A binder for this site on the ATP-dependent Lon protease of Paracoccus has to cover aromatic and aliphatic side chains spread over strands and helices, while accommodating the arginines and polar groups around them. The starting design, an 89-residue minibinder, approaches the problem with two helices and a loop that runs along a target strand.

Target sequence: MEPHMFDNERFISRATAALAALECGPKPEDLAQAPLAELWIALVKDGTDLPVLWGYVTGHPLLGDRFIRTSPLIGLSREAGWARTFSRWYRLGEPFPIWKAQLATRLEDPIKEIGLLRWGSTGYGAIVDTAFLEAKMANVIALLKNPDAAGS

Starting binder: MEEEDKKEMRKQIKKIKKIIKKLEKILKKTKDPELRDLIKMYMLYLAGQAGFLDDHIKGKKYPGEQPSSLPKDENAKDFQKVLELVKER

Predicted structure:
Amino acid sequence: MEPHMFDNERFISRATAALAALECGPKPEDLAQAPLAELWIALVKDGTDLPVLWGYVTGHPLLGDRFIRTSPLIGLSREAGWARTFSRWYRLGEPFPIWKAQLATRLEDPIKEIGLLRWGSTGYGAIVDTAFLEAKMANVIALLKNPDAAGS
Amino acid sequence: MEEEDKKEMRKQIKKIKKIIKKLEKILKKTKDPELRDLIKMYMLYLAGQAGFLDDHIKGKKYPGEQPSSLPKDENAKDFQKVLELVKER
């Protein structure tokens, strides 16, 4: 069932507030209170062009400590160690590709099967290219600034 | 969701369980703290992927941010052990 227009309005309102926050940048207090995402990777669901984070999150105010797929991602800085979704700031630990690469240098047999796990059966694609992720986030931002352009 | 896609996702969960069991055996023999951490975090990631797959098999959808459950089948204890190992980091 498609969301009601009221649900879409809440979604857009949150996304607009997130964009304003991103334009100001995170304050130290924002990051001190932010949950930490580790083993993270960016994903995009087929057909939506909305990137999200997937990762192990600690300190989430509503969901606790667990793997979480975030709301859409609109900002990410590896250098500064943060991400911004429609919902909140996240602090970033090491992404999954780093852990995978480190482990691959130490273990032979189990690591050969790492590439057998495919996101595609779920309808998601993994985003490992920084430029591709930045382009997807820029698209989301552009749509938030001009929502009529999304109408096909 | 097509039944063929669900069948493939169940195959992936089975492969994940086997890999986690191999890693658990390796972990028991591993003394290097850095390597132990790498193994634990990879096991955690694999358990998370199994939960993500299980959610999709069951057709779960949530608005906003969504937690991933661990599988609740008869082998759920294997995935729960991984969470316990991470808490000891």

All structures here are predicted, and each effect on binding is a computed judgment of the modelled interface, not a measurement. Every mutant is built on, and compared with, the best design so far, called the working design.

## Mutant 1: E65F/Q66M

Following E65F/Q66M, the complex is predicted to be less stable. In the binder's loop, E65 hydrogen-bonds to target H60 and Y90 and forms a salt bridge with R88, while Q66 pairs its backbone with target R69. F65 only packs against R69, M66 grazes target L63, and the binder shifts on the surface. Losing the carboxylate's polar network is a plausible cause, although the swaps are not tested separately. Neither is kept.

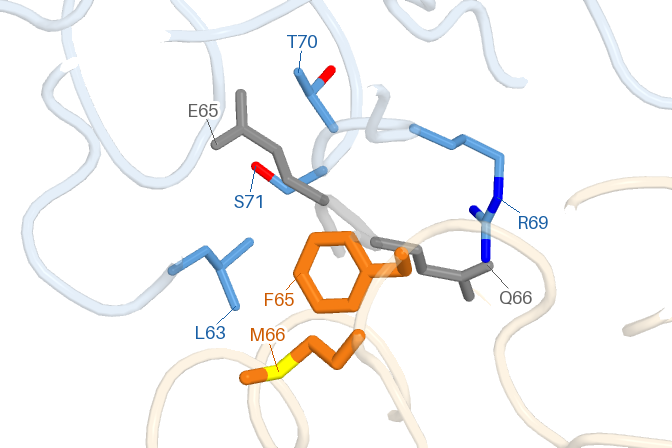
E65F/Q66M near target L63, R69, T70 and S71, with the old binder laid onto the new pose, old side chains in gray, new ones in orange and target residues in blue. Throughout, dashed lines are the polar contacts of just the one model drawn; the description keeps to bonds found in a majority of the models.

## Mutant 2: Y45F

The Y45F substitution enhances predicted affinity. On the binder's second helix, Y45 lies against target L39, W54 and F96. F45 keeps these partners and adds W119. The swap removes only a hydroxyl, which suggests that this hydrophobic pocket prefers a ring with no polar group to bury. Y45F enters the working design.

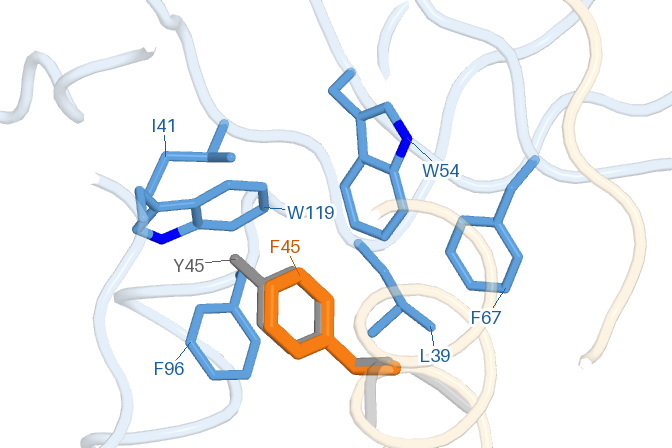
Y45F among target L39, I41, W54, F67, F96 and W119.

## Mutant 3: L46I

L46I seems binding-neutral in the model. L46, on the second helix, only brushes target L117, and I46 has no consistent partner. With so little contact at stake, a change in branching probably matters little. L46 stays.

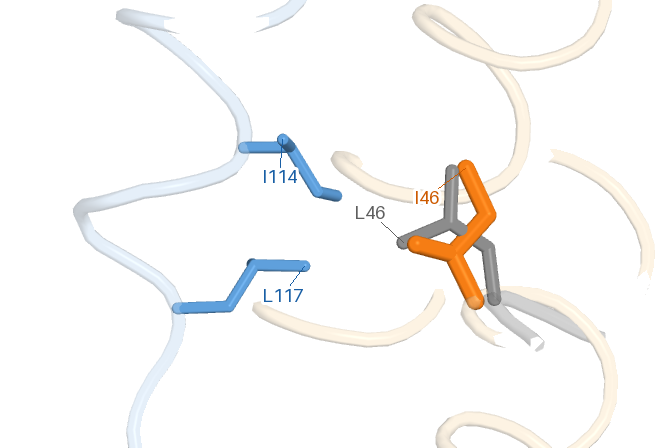
L46I beside target I114 and L117.

## Mutant 4: E8D

In the presence of E8D, predicted binding appears unaffected. On the first helix, E8 forms a salt bridge with target R118 and rests against S121. The shorter aspartate does both and adds a hydrogen bond to S121. Either acid evidently reaches the arginine, and E8 is retained.

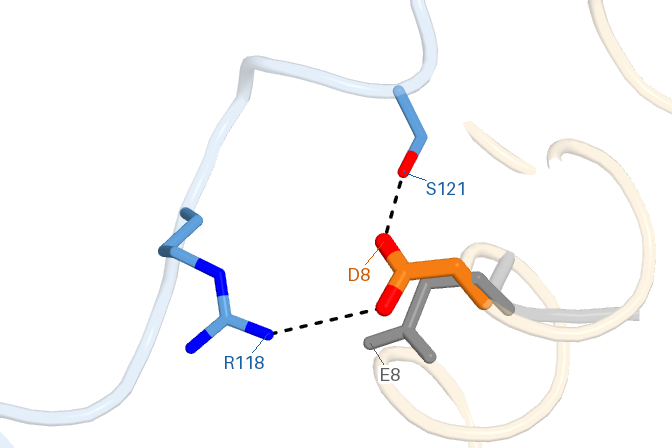
E8D with target R118 and S121.

## Mutant 5: Y62F

Y62F appears to have no effect on computed binding. This loop residue hydrogen-bonds to target R69 through its backbone, which phenylalanine does equally well. The hydroxyl seems dispensable in this design, and the swap is not adopted.

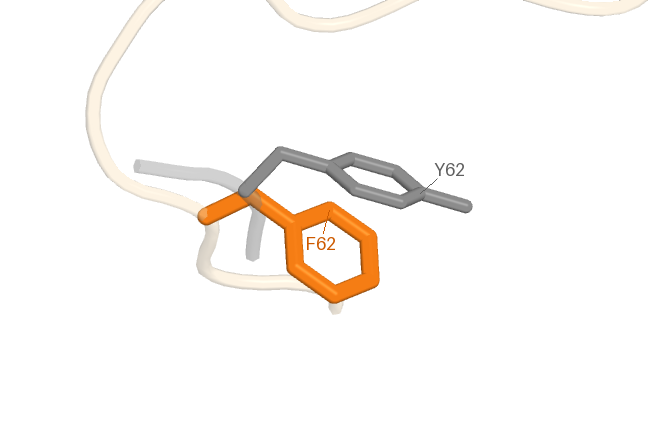
Y62F, with no target residue close enough to be drawn.

## Mutant 6: I39W/F45Y

The I39W/F45Y variant is expected to leave the binder far less able to bind. On the second helix, W39 keeps the contact of I39 with target L107 and adds I111. Y45 gives up target W119 and touches F67, while first-helix residues K15, I19 and I26 lose packing. Restoring tyrosine undoes the favorable swap of mutant 2 and probably explains part of the drop. The bulky tryptophan may also crowd the first helix, but its share is unresolved. Both swaps are dropped.

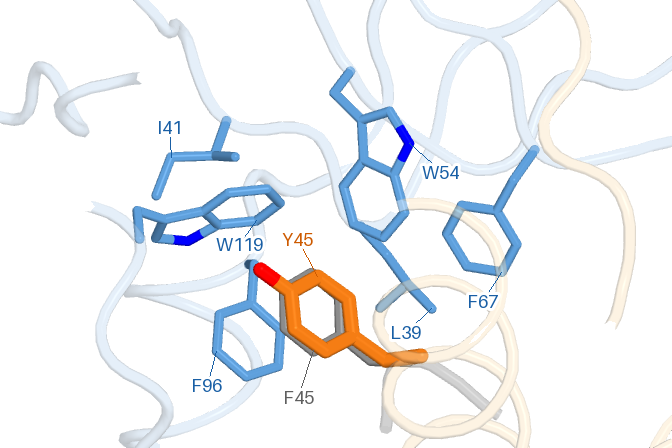
F45Y among target L39, I41, W54, F67, F96 and W119.

## Mutant 7: F45I

Following F45I, the modelled complex is much less stable. Isoleucine still meets target L39, W54 and F96 and picks up F67, but it does not reach W119. Binder I26, L38 and L44 also lose contacts. Hydrophobicity alone therefore seems insufficient: a short, branched side chain probably cannot fill the space between the target's rings as a flat phenyl group does. F45 stays.

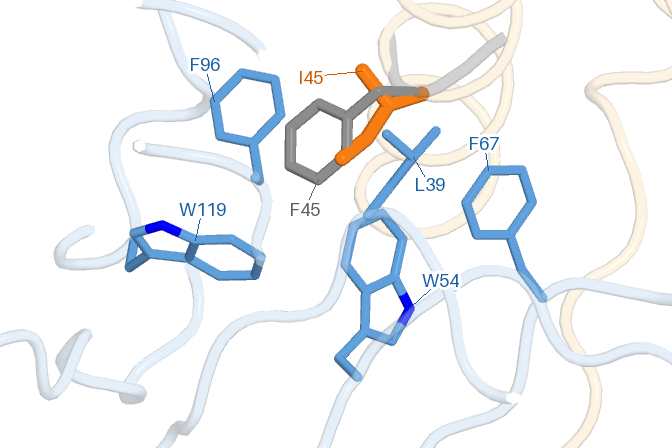
F45I among target L39, W54, F67, F96 and W119.

## Mutant 8: L23M

The L23M substitution is neutral with respect to predicted affinity. L23, on the first helix, packs against target P110, whereas methionine only skims L107 and I111. Binder I26 and I39 lose packing too. The absence of a penalty suggests that this edge of the interface tolerates a looser fit. L23 is retained.

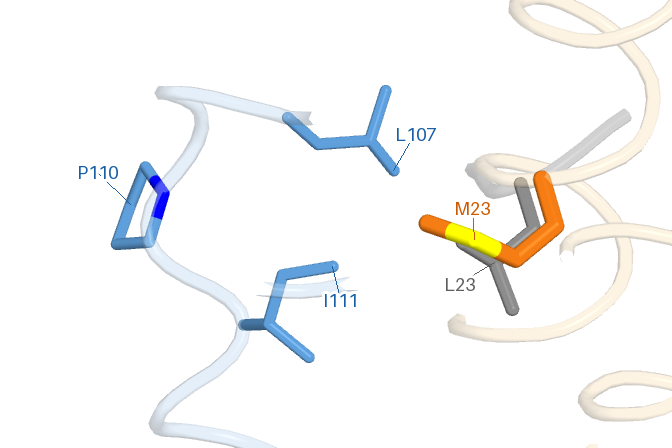
L23M near target L107, P110 and I111.

## Mutant 9: Q49I/E65D

Q49I/E65D seems to hurt binding in the model. On the second helix, I49 keeps the contacts of Q49 with target L117 and W119 and adds W54. In the loop, D65 preserves the bonds to target H60, Y90 and R88 and gains one to the S71 backbone, but loses the packing of E65 against T70, S87 and R88. The shorter acid may fit less snugly, or the branched isoleucine may sit poorly. The contacts do not settle which, and neither swap is kept.

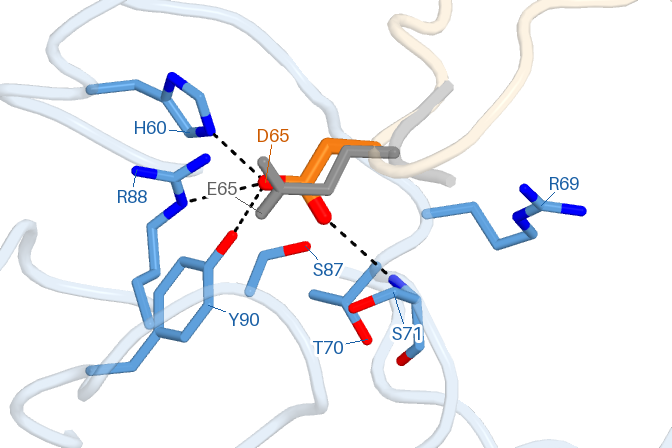
E65D with target H60, R69, T70, S71, S87, R88 and Y90.

## Mutant 10: D37N

In the presence of D37N, computed binding appears unchanged. Both side chains make only glancing contact with target W99 from the second helix. The charge has no target partner, which is consistent with its removal mattering little. D37 stays.

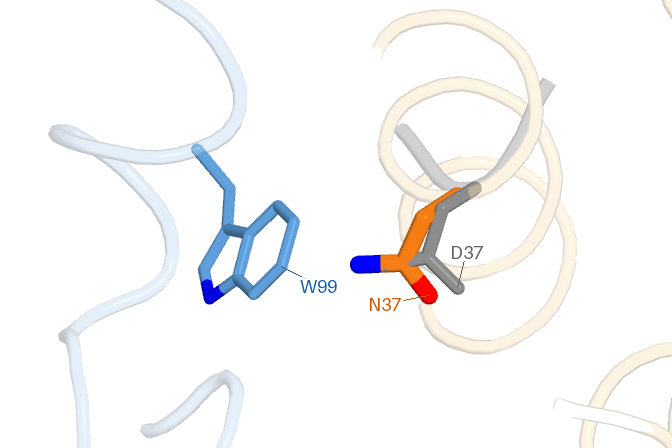
D37N near target W99.

## Mutant 11: L44W

L44W appears to have no effect on predicted binding. Leucine and tryptophan both pack against target L39, Y56 and F67. This second-helix position apparently has room for a larger hydrophobic group, but the indole finds no new partner. L44 is retained.

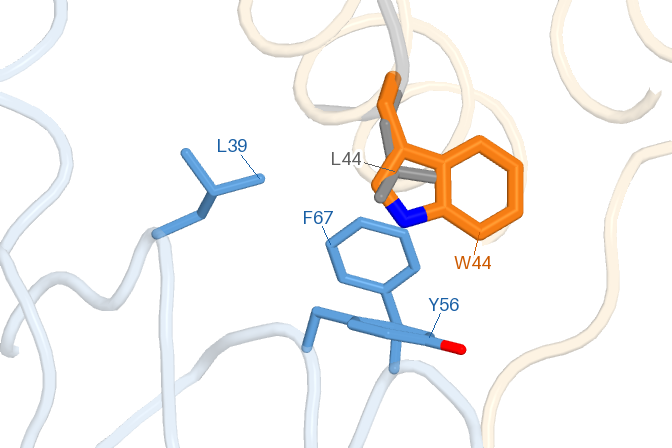
L44W against target L39, Y56 and F67.

## Mutant 12: M41R/F45L

The M41R/F45L variant is predicted to be far less able to bind. M41, on the second helix, lies against target L39 and W99. Arginine keeps W99 and trades L39 for a salt bridge with target E38. L45 holds target L39 and F96 but loses both W54 and W119. Given the result with F45I, the missing ring is the likelier cause, although R41 is not tested alone. Both swaps are discarded.

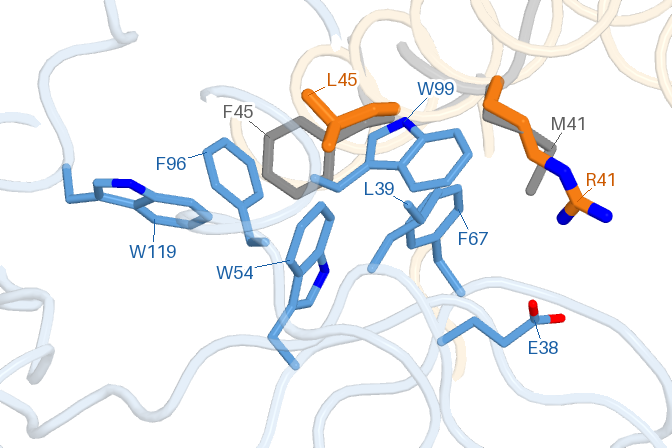
M41R/F45L among target E38, L39, W54, F67, F96, W99 and W119.

## Mutant 13: E34H

Following E34H, the complex is computed to be about equally stable. Glutamate and histidine each make only marginal contact with target R106 from the second helix. E34 forms no salt bridge in this model, so there is probably little to lose. The working design is unchanged.

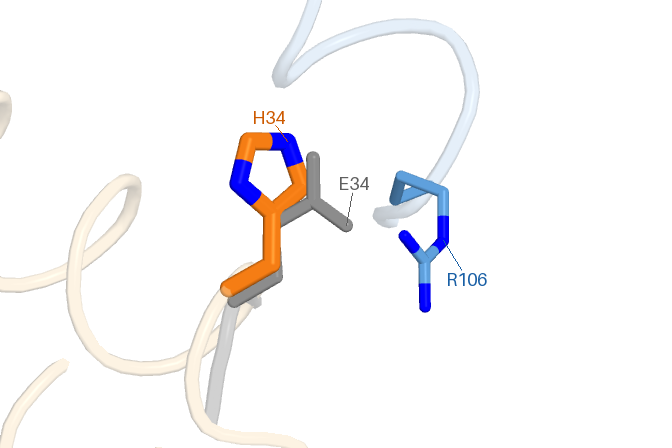
E34H near target R106.

## Mutant 14: L38E/P67V

The L38E/P67V pair reduces predicted affinity. On the second helix, L38 packs against target W99, Q102 and L103. Glutamate keeps only W99 of these and forms a salt bridge with R106. In the loop, valine meets target L63 and R66 just as proline does. The contacts point toward position 38, where an ion pair may not repay the lost hydrophobic packing, but an effect of V67 on the loop cannot be excluded. Neither swap is kept.

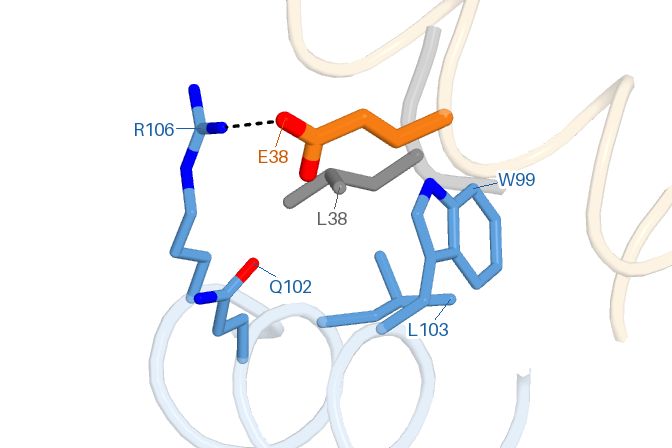
L38E with target W99, Q102, L103 and R106.

## Mutant 15: Y42V/P67R

Y42V/P67R seems to help binding in the model. Y42, on the second helix, touches target F96, K100, L103 and I114, while the smaller valine touches F96, W99 and L103. In the loop, R67 loses target L63 and lies against R66 despite their like charges. Elsewhere, binder F45 gains target I41, Y62 packs against R69, and Q12 bonds to the R118 backbone. Valine may let the helix seat better, but the local contacts do not clearly explain the gain, and neither swap is isolated. Both enter the working design.

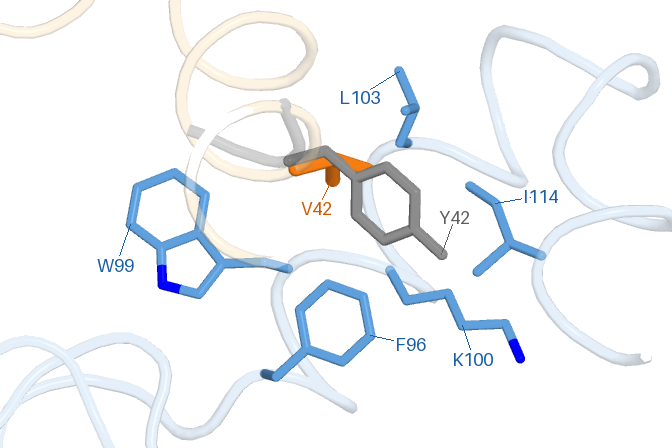
Y42V among target F96, W99, K100, L103 and I114.

## Mutant 16: Q49M/R67E

In the presence of Q49M/R67E, predicted binding appears unaffected. M49 adds target L117 to the W119 contact of glutamine, and E67 replaces the like-charge pairing with a salt bridge to target R66. Both changes look favorable, yet together they bring no gain. Unless the swaps offset each other, charge at position 67 seems to matter little. Q49 and R67 stay.

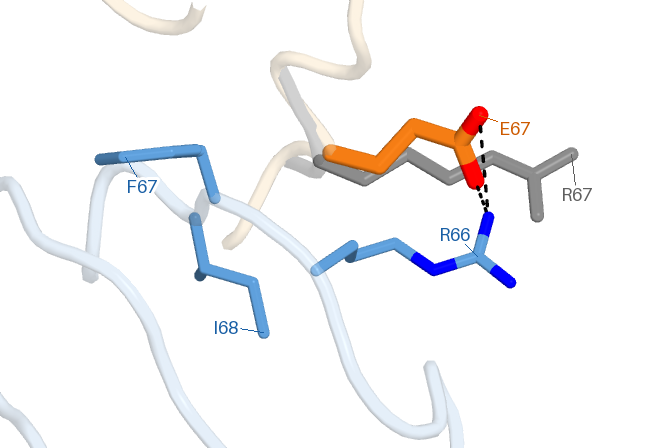
R67E beside target R66, F67 and I68.

## Mutant 17: P63A/Q66D

P63A/Q66D appears to leave computed binding as it was. In the loop, P63 grazes target R69, and alanine grazes R69 and M1. D66 keeps the backbone pairing of Q66 with target R69, an interaction that needs no particular side chain. Neither swap is adopted.

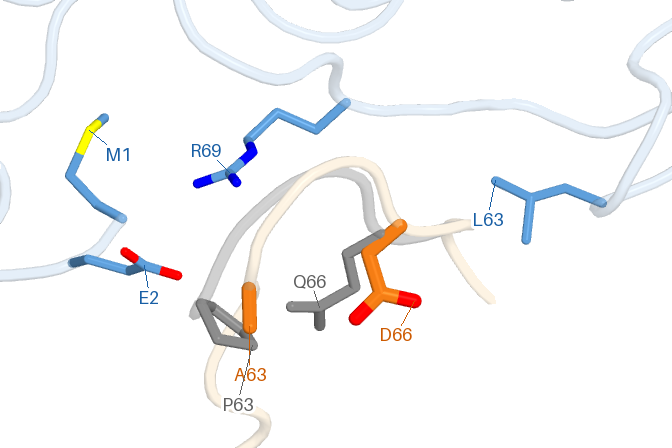
P63A/Q66D near target M1, E2, L63 and R69.

## The final design

The best design is mutant 15, which carries Y42V/Y45F/P67R. It is predicted to bind far better than the starting design, and its interface is modelled with confidence.

Final binder: MEEEDKKEMRKQIKKIKKIIKKLEKILKKTKDPELRDLIKMVMLFLAGQAGFLDDHIKGKKYPGEQRSSLPKDENAKDFQKVLELVKER

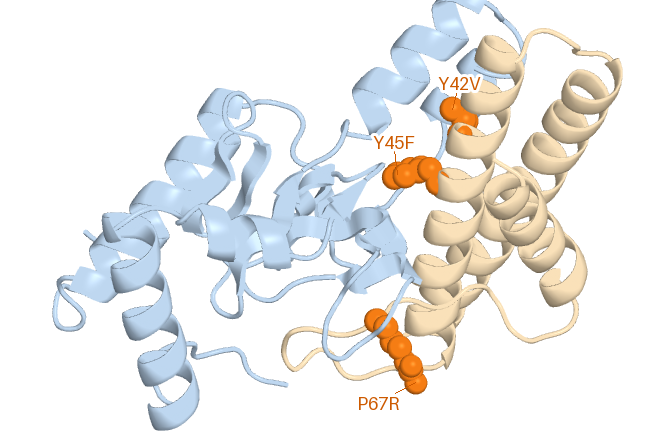
The final complex, with the target in pale blue, the binder in pale orange and side chains that differ from the start as orange spheres.

## What the predictions favor

The clearest preference is for phenylalanine at binder position 45, in the pocket formed by target L39, I41, W54, F96 and W119. Tyrosine is less favorable there, and isoleucine is much less so. The rest of the second helix supplies mostly hydrophobic side chains: L38, M41 and V42 around target W99, leucine or tryptophan at 44, and the unvaried F52 against target W54, W119 and Y124. Valine at 42 is supported only in combination with R67.

In the binder's loop, the predictions favor keeping E65, which engages target H60, R88 and Y90; both mutants that replace it fare worse, though each carries a second swap. Binder positions 64, 66 and 68 bond through their backbones to target R69 and F67. Binder positions 8, 23, 34, 37, 46, 62, 63 and 66 tolerate the swaps described as neutral above, without gaining from them.

The changes to avoid are removing the ring at binder position 45 and, less certainly, placing tryptophan at 39 or exchanging hydrophobic packing at 38 or 41 for charge. No mutant that gains a salt bridge improves predicted binding.